Target: S-protein homolog, from Brassicales.

Target sequence: SILLLRRFNVEISNGLEGNKILQVTCSEKGVSTGVQFLDFNSSFLVKFRIYPKTLIWCNLWKGPNCVHHVKFNAFVGNEKFIHDVCGSRKPDVCFWQAREDGVYVRNNPTGAFKFMYKWDIN

Starting nanobody, numbered sequentially along the chain: QVKLEESGGGLVQAGGSLRLSCAASGSTSNLWDMGWFRQAPGKEREFVADIIWDNGRTYYADSVKGRFTIYRDNYKNTVYLQMNSLKPEDTAVYYCNAETDDSTDPYWGQGTQVTVSS

The two are predicted to dock like this:
Amino acid sequence: SILLLRRFNVEISNGLEGNKILQVTCSEKGVSTGVQFLDFNSSFLVKFRIYPKTLIWCNLWKGPNCVHHVKFNAFVGNEKFIHDVCGSRKPDVCFWQAREDGVYVRNNPTGAFKFMYKWDIN
Amino acid sequence: QVKLEESGGGLVQAGGSLRLSCAASGSTSNLWDMGWFRQAPGKEREFVADIIWDNGRTYYADSVKGRFTIYRDNYKNTVYLQMNSLKPEDTAVYYCNAETDDSTDPYWGQGTQVTVSS
């Protein structure tokens, strides 16, 4: 399909209040980004190409001693995920934002954010 | 402009190995990826392997997984394709390809012939 091998991105944005640091790791098939520390209002971009069974999963931590955590699929390589989660292929990014109450995803066509995952206490 | 120069093609017996190289020169500071496509006579050019330049993520066509390995040397602006357990159906002209951050129109090398005899 036209979807295969298309350049795409996962972007993780720190939308936490105050000067809180967001800690991020994303992985695909055993290849990890390593640990990223995002300052207030900064973001981290993972470049990739879409292929059958593409799966990008991310771990996010916030708060003192990384007490709050979430793990989720940031991208799954099929049209249903792109449509239902990212909203559309354009822009070619699935944009996620960490907030105090959880993790949100931007709907690309509307620009609206949807609550997706609540922070777990770990 | 990015200029791509392939090398390493040749004639090899089935089951053998070859390593292709592709050096990028010119305006290489914004490379997005480098990779390999191949084209057998009478067939469409097909994807073989790709590596994302800044993070090293790799992608392979199903027909070459486990036999071919793509890797990069960012210092030399060079991508390599290690081809093991070669089969006659791997016979093709192999083209190096690259894209930059600001365009999805690829740059292509002139190609290098790989011929696998039975």

Every structure and every effect described here was computed, not measured in an experiment.

**R57I/T100K**

The first mutant carried two replacements in the binder. R57, in CDR2, had formed a salt bridge with the target's E28, and its side chain had hydrogen-bonded to the backbone of the target's V31. T100, in CDR3, had used its own backbone to hydrogen-bond to the target's R7.

Predicted affinity for the target after R57I/T100K: improved. This mutant became the parent sequence. I57 packed against E28 without the salt bridge, K100 kept the backbone hydrogen bond to R7, and the binder's framework residue F37 now packed against the target's L4. Perhaps shedding a charge at position 57 helped, since burying a charge is costly, but the two replacements were not separated.

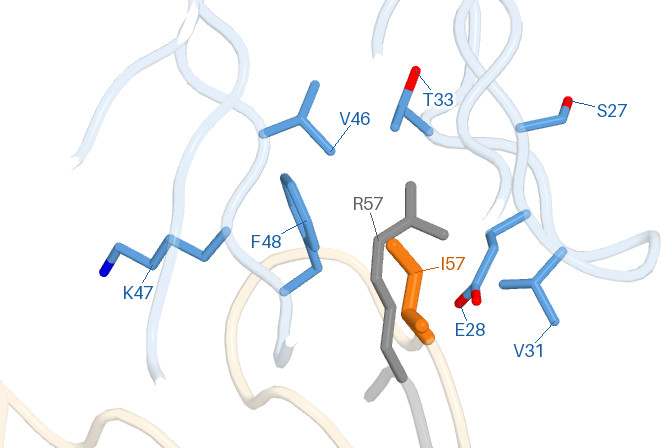
Close-up of R57I, with the old side chain in gray, the new one in orange and target residues S27, E28, V31, T33, V46, K47 and F48 in blue. In every panel, a dashed line is a polar contact in that particular model; the discussion ignores those that don't recur across predictions.

**G56I/D101G**

Next came G56I in CDR2 and D101G in CDR3. G56 had made only slight contact with the target's V31. D101 had done more: a backbone hydrogen bond to the target's R7 and a salt bridge with its K47.

With G56I/D101G swapped in, the binder was predicted to end up far weaker, so the parent sequence stayed. The model gave no reliable placement for this mutant, so its new contacts could not be read. Glycine has no side chain with which to keep the salt bridge to K47, which may be part of the loss; the bulk added at position 56 may be another.

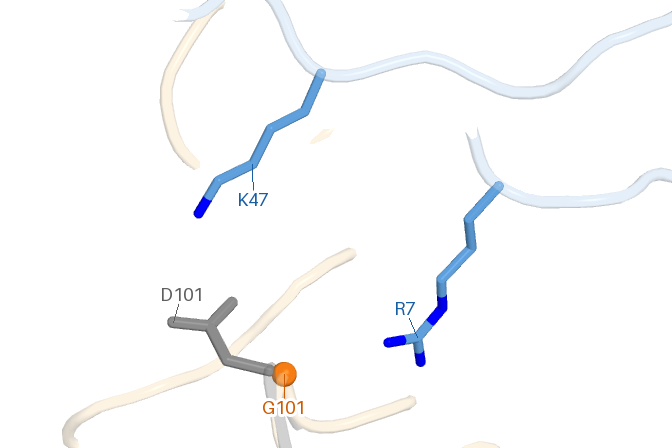
Close-up of D101G with target residues R7 and K47.

**D54F/Y59F**

Both of these replacements sat in CDR2. D54 had packed against the target's K47 and formed a salt bridge with it. Y59 had packed against the target's R49 and Y51, and its side chain had hydrogen-bonded to the backbone of R49.

Carrying D54F/Y59F, the binder was predicted to form an interaction with the target far weaker than that of the parent sequence, which was kept. Again the modelled position was too uncertain to interpret contact by contact. Phenylalanine can offer neither the negative charge of D54 nor the hydroxyl of Y59, so either loss could have contributed.

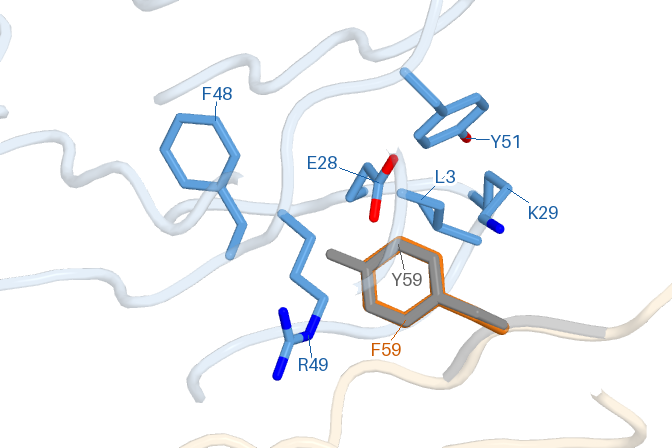
Close-up of Y59F, with the variant laid onto the earlier design's pose, and target residues L3, E28, K29, F48, R49 and Y51.

**T58R/Y59F**

Y59F returned, now beside T58R, also in CDR2. T58 had made only marginal contact with the target's K29 and V31, while Y59 still had its hydrogen bond to the backbone of R49 and its packing against R49 and Y51.

Affinity for the target after T58R/Y59F was predicted to be reduced, and the parent sequence stood. R58 only grazed the target's E28 and V31. F59 packed against F48 and Y51, but the hydrogen bond was gone, as expected without a hydroxyl. That loss probably mattered, though the pair leaves the share of each replacement open.

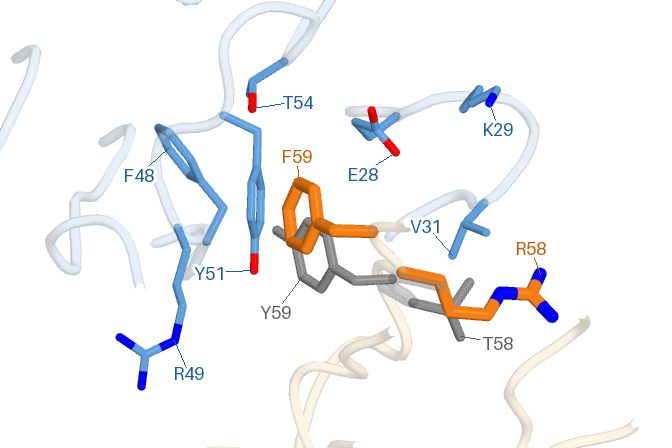
Close-up of T58R and Y59F with target residues E28, K29, V31, F48, R49, Y51 and T54.

**W32Y/I57H**

This mutant joined CDR1 to CDR2. W32 had packed broadly against the target's R7, K47, F48 and R49, a strand-rich patch. I57, inherited from the first mutant, had packed against the target's E28.

Swap in W32Y/I57H and the binder was predicted to end up much weaker; the parent sequence was retained. Y32 kept its packing on R7 and K47, and its side chain hydrogen-bonded to the backbone of F8 and F48. H57 hydrogen-bonded to E28 and packed against V31. New polar contacts evidently did not make up the difference in the model, perhaps because tyrosine covers less surface than tryptophan.

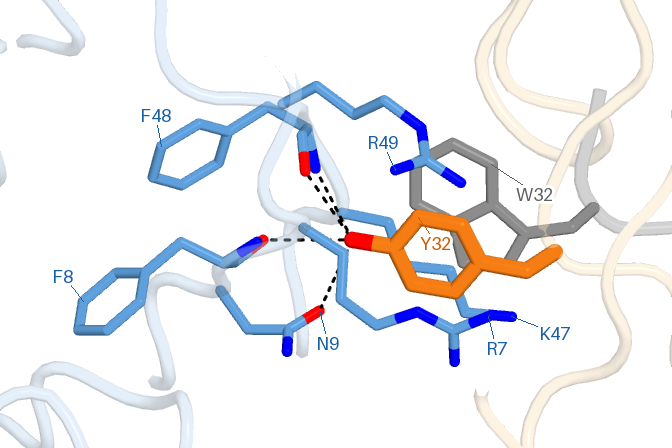
Close-up of W32Y with target residues R7, F8, N9, K47, F48 and R49.

**W32Y/D33R**

W32Y was tried again, this time with its CDR1 neighbor, D33R. W32 had the same four packing partners as before, and D33 had formed a salt bridge with the target's R49.

Carrying W32Y/D33R, the binder was expected to form an interaction with the target far weaker than the parent sequence's, and that parent remained. No trustworthy placement emerged, so the new contacts are unknown. D33R would set a positive charge where a negative one had faced R49, and like charges repel; that is a plausible reason, though W32Y came along with it.

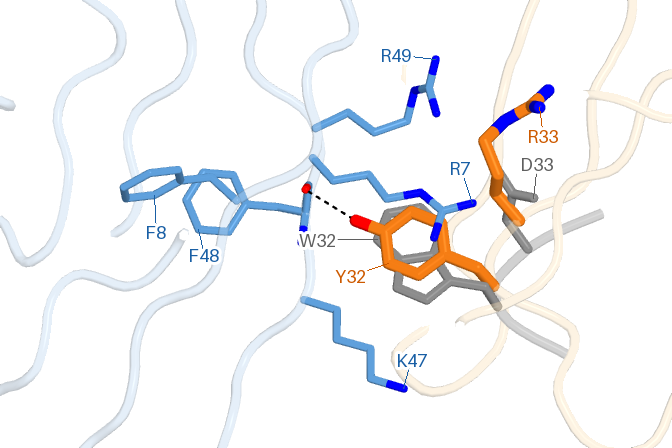
Close-up of W32Y and D33R with target residues R7, F8, K47, F48 and R49.

**I52L/E99T**

I52, in CDR2, had packed against the target's K47. E99, in CDR3, had formed salt bridges with two target arginines, R7 and R49. The replacements were I52L and E99T.

Affinity for the target after I52L/E99T: much reduced, according to the prediction. The parent sequence held. L52 still packed against K47, whereas T99 kept only a hydrogen bond to R7, and the binder's I57 lost its packing against E28. The missing negative charge between two arginines is the likelier cause, but the pair does not prove it.

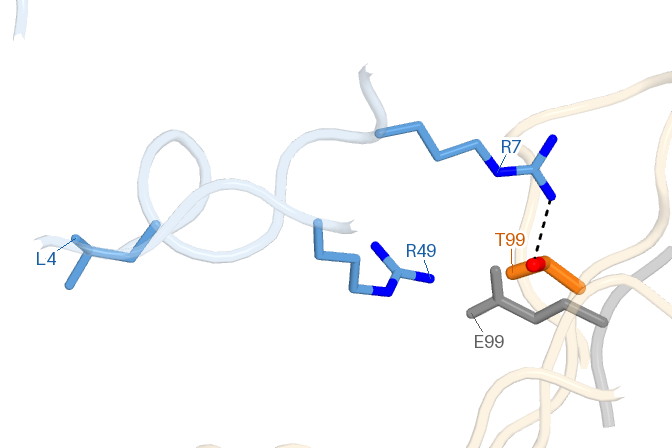
Close-up of E99T with target residues L4, R7 and R49.

**D50Q**

Here a single replacement was made. D50, in CDR2, had formed a salt bridge with the target's R49.

With D50Q in place, the binder was predicted to end up weaker, and the parent sequence carried on. Q50 still reached R49, but through a hydrogen bond alone, and the binder's F37 lost its packing against the target's L4. Glutamine is polar but uncharged, so the likely cost was the attraction between opposite charges.

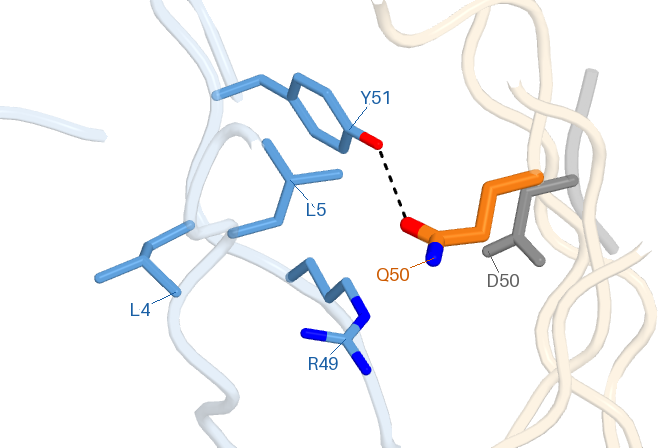
Close-up of D50Q with target residues L4, L5, R49 and Y51.

**D33L**

D33 was now tested by itself. This CDR1 aspartate had held its own salt bridge with the target's R49, and leucine took its place.

Carrying D33L, the binder was predicted to form a far weaker interaction with the target than the parent sequence did, so the parent was kept. L33 made only faint contact with R49, and F37 again lost its packing against L4. A nonpolar side chain gives an arginine no charged partner, which probably explains much of the drop.

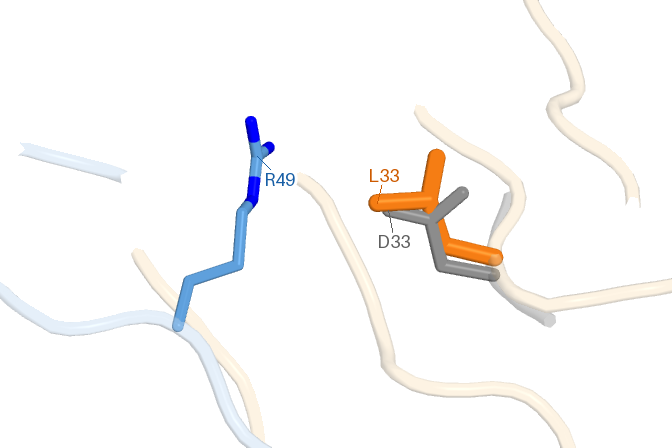
Close-up of D33L with target residue R49.

**I57F**

The next mutant went back to position 57 in CDR2, where I57 had packed against the target's E28 and little else.

Predicted affinity for the target after I57F: greatly improved. This mutant became the new parent sequence. F57 packed against six target residues, S27, E28, V31, T33, V46 and F48, and the binder's framework residue F47 now packed against the target's I2. The larger, nonpolar ring probably filled space among these residues that isoleucine had left open. Because I57F was made alone, the gain belongs to it.

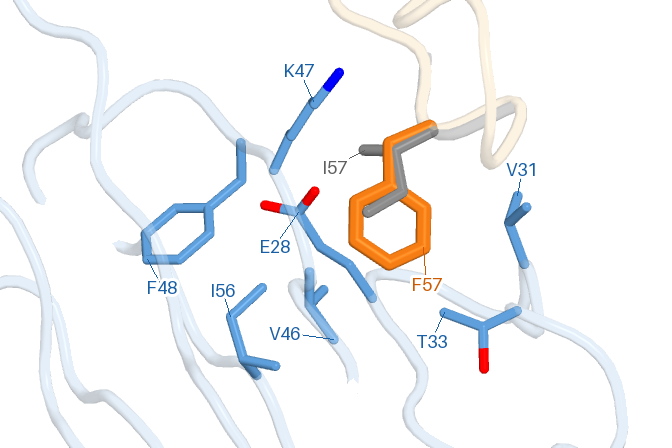
Close-up of I57F with target residues E28, V31, T33, V46, K47, F48 and I56.

**W32Y/F57W**

Two aromatic residues were exchanged for other aromatics. W32 had packed against the target's R7, K47, F48 and R49, and F57 against the six residues just named.

Swap in W32Y/F57W and the binder was predicted to end up far weaker; the parent sequence stayed. W57 kept all six partners, added I56, and gained a side-chain hydrogen bond to the backbone of V31. Y32 lost its packing against F48 and R49, though its side chain hydrogen-bonded to the backbone of F8 and F48. The binder's F47 moved its packing from I2 to L5, while I52 gained F48. The contacts at 57 do not explain the result; the reduced packing at 32 might.

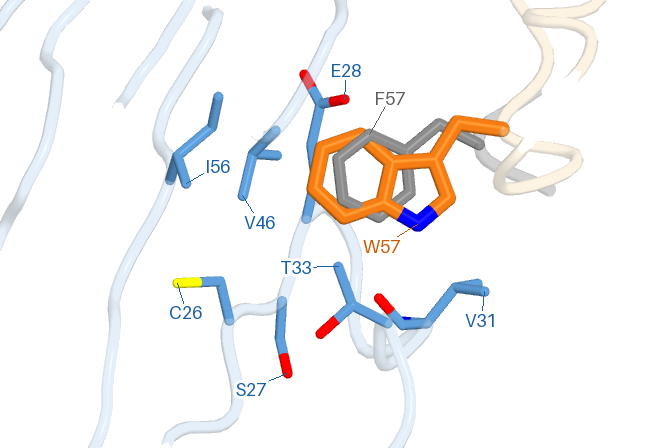
Close-up of F57W with target residues C26, S27, E28, V31, T33, V46 and I56.

**F57Y**

Only one replacement was made this time, and a small one chemically: a hydroxyl added to the ring of F57, which had packed against S27, E28, V31, T33, V46 and F48 of the target.

Carrying F57Y, the binder was predicted to form an interaction with the target much weaker than the parent sequence's, which was retained. Y57 packed against only E28, V31 and V46. The binder's Y59 gained packing on F48, but F47 lost I2. The polar hydroxyl probably sat poorly in a largely nonpolar setting.

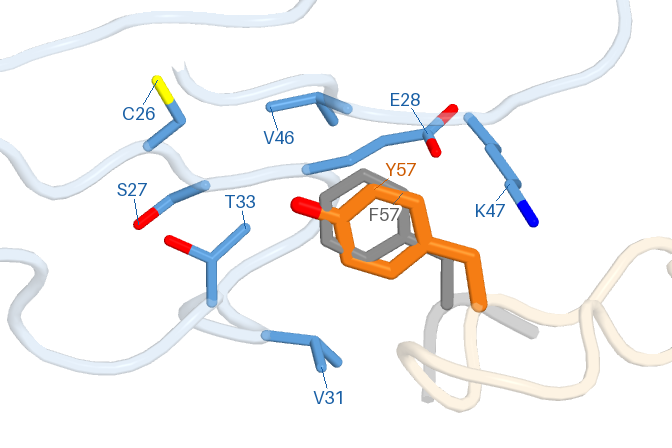
Close-up of F57Y with target residues C26, S27, E28, V31, T33, V46 and K47.

**W32F**

Now W32 was replaced on its own, by a smaller aromatic. It had packed against R7, K47, F48 and R49 of the target.

Affinity for the target after W32F was predicted to be reduced, and the parent sequence remained. F32 kept R7, K47 and R49 but lost F48. Elsewhere in the binder, I52 picked up F48 and F57 picked up I56, while F47 lost I2. The single ring of phenylalanine likely covered less of the patch than tryptophan's double ring.

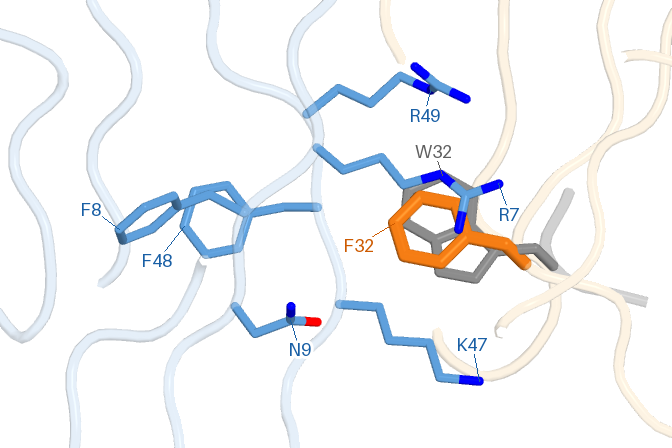
Close-up of W32F with target residues R7, F8, N9, K47, F48 and R49.

**S103G/T104Q**

Attention moved to the end of CDR3. S103 had made a backbone hydrogen bond to the target's R7, and T104 had just brushed the same arginine.

With S103G/T104Q, the binder was predicted to end up a far weaker one, so the parent sequence held. G103 only skimmed R7, its hydrogen bond lost, and Q104 had no lasting contact with the target. New packing by the binder's I52 on F48 and F57 on I56 did not compensate. Glycine makes a chain more flexible, which may have loosened this stretch, though Q104 could also have played a part.

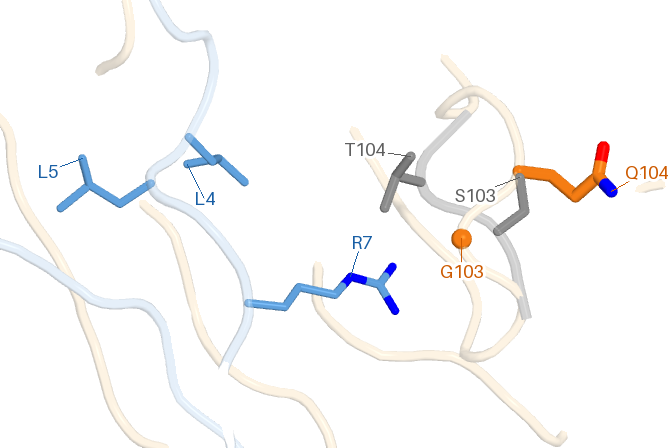
Close-up of S103G and T104Q with target residues L4, L5 and R7.

**W32F/F57R**

W32F came back, joined by F57R, which restored the arginine of the starting nanobody. W32 and F57 had their usual broad packing, on R7, K47, F48 and R49 and on the six-residue pocket respectively.

Carrying W32F/F57R, the binder was predicted to form a far weaker interaction with the target than the parent sequence, which stayed in place. R57 formed a salt bridge with E28 but lost the pocket packing; F32 again lost F48. The binder's T58 also lost a backbone hydrogen bond to K29. One salt bridge probably could not repay so much lost nonpolar contact.

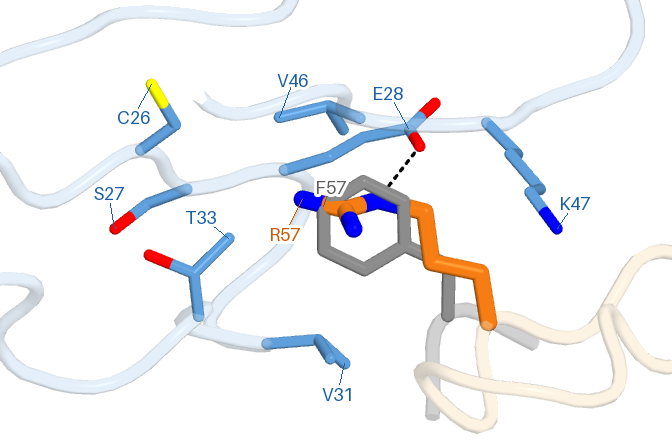
Close-up of F57R with target residues C26, S27, E28, V31, T33, V46 and K47.

**F57K**

Lysine then replaced F57 alone, in the same pocket of S27, E28, V31, T33, V46 and F48.

Predicted affinity for the target after F57K: much reduced. The parent sequence was kept. K57 formed a salt bridge with E28 and lost the rest of the packing. Nearby, T58 lost its backbone hydrogen bond to K29, and Y59 lost both its hydrogen bond to E28 and its packing there. A charged side chain probably suited these nonpolar neighbors badly, even with an acid in reach.

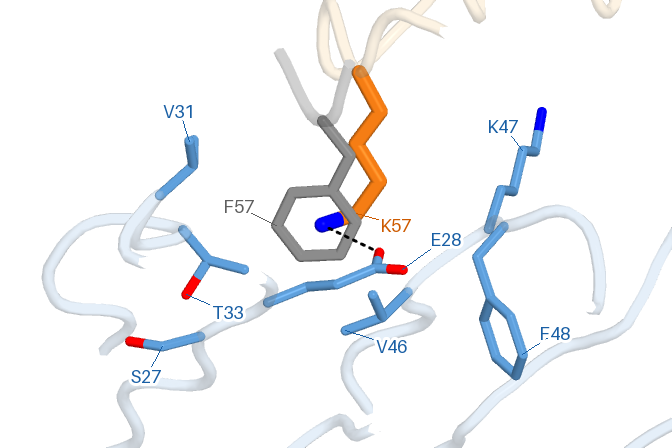
Close-up of F57K with target residues S27, E28, V31, T33, V46, K47 and F48.

**W32Q**

W32 was replaced once more, this time by a residue with no ring at all. The old contacts were R7, K47, F48 and R49 of the target.

Swap in W32Q and the binder was predicted to end up much weaker; the parent sequence stood. Q32 packed against R7 only, and the binder's D101 lost its backbone hydrogen bond to R7. I52 and Y59 both gained packing on F48, without rescuing the mutant. Glutamine is smaller and polar, so it probably could not replace the broad aromatic surface.

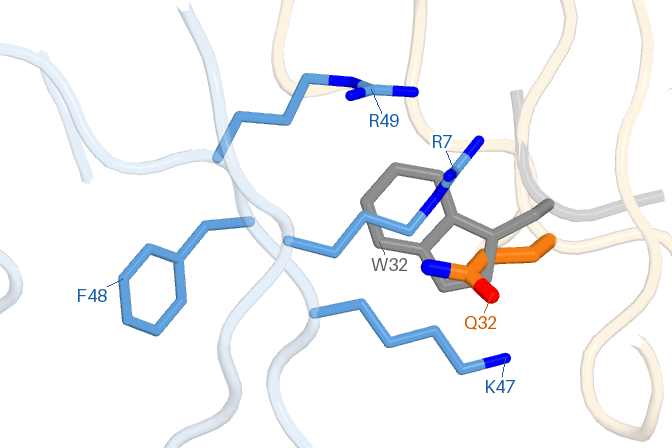
Close-up of W32Q with target residues R7, K47, F48 and R49.

**D101T/T104A**

The last mutant changed CDR3 twice. D101 had made a backbone hydrogen bond to the target's R7 and a salt bridge with its K47; T104 had barely met R7.

Carrying D101T/T104A, the binder was predicted to form an interaction with the target far weaker than that of the parent sequence, which therefore remained. T101 kept the backbone hydrogen bond but not the salt bridge, and A104 still made slight contact with R7. The lost charge opposite K47 is the likeliest reason, with T104A an unresolved partner.

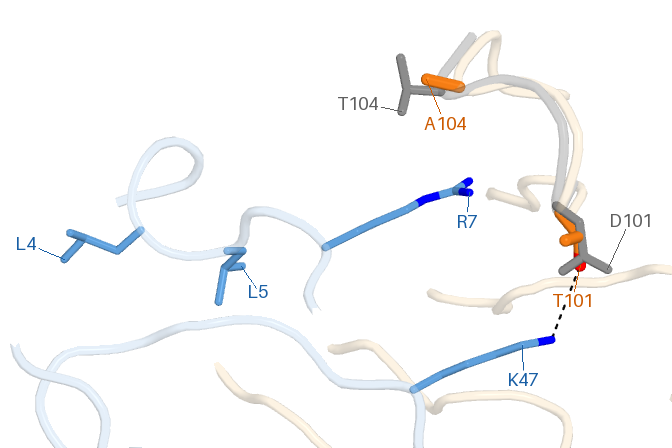
Close-up of D101T and T104A with target residues L4, L5, R7 and K47.

**What this target wants**

The best design overall was the I57F mutant, which differs from the starting nanobody by R57F and T100K and was predicted to bind far more strongly.

Final sequence: QVKLEESGGGLVQAGGSLRLSCAASGSTSNLWDMGWFRQAPGKEREFVADIIWDNGFTYYADSVKGRFTIYRDNYKNTVYLQMNSLKPEDTAVYYCNAEKDDSTDPYWGQGTQVTVSS

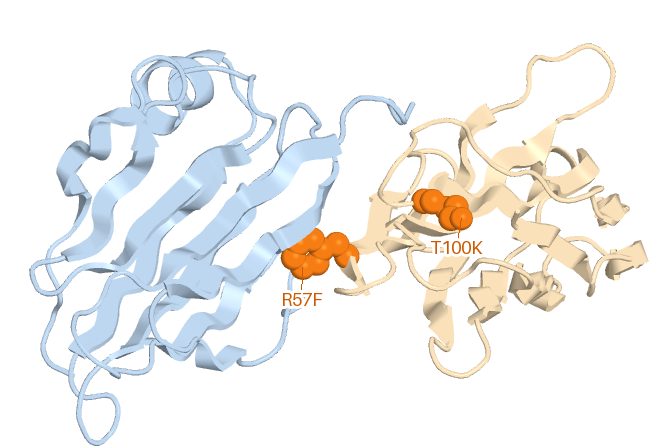
The whole final complex, with the target in pale blue, the binder in pale orange and the side chains that differ from the start as orange spheres.

The predictions favor a binder that meets this target in two ways: with nonpolar bulk in one pocket and negative charge along a basic strand.

Position 57 of the binder faces the pocket formed by S27, E28, V31, T33, V46 and F48. Phenylalanine was favored there. Tyrosine and lysine each lost heavily on their own, and arginine and histidine lost in pairs. Pursuing a salt bridge with E28 at the expense of packing is best avoided. Tryptophan remains unsettled, since it was tried only alongside W32Y.

Position 32 favored tryptophan, spread over R7, K47, F48 and R49. Phenylalanine alone was worse and glutamine alone far worse; tyrosine appeared only in losing pairs.

The target's R7, K47 and R49 call for acids. Single replacements support keeping aspartate at 33 and 50. Glutamate at 99 and aspartate at 54 and 101 look valuable for the same reason, but each was replaced only together with another residue. Neutral or positive substitutes at these positions are best avoided.

Y59, with its hydroxyl, and the S103–T104 stretch are also safer left alone, though that evidence too comes from pairs. K100 arrived in a winning pair, so its own contribution is unknown.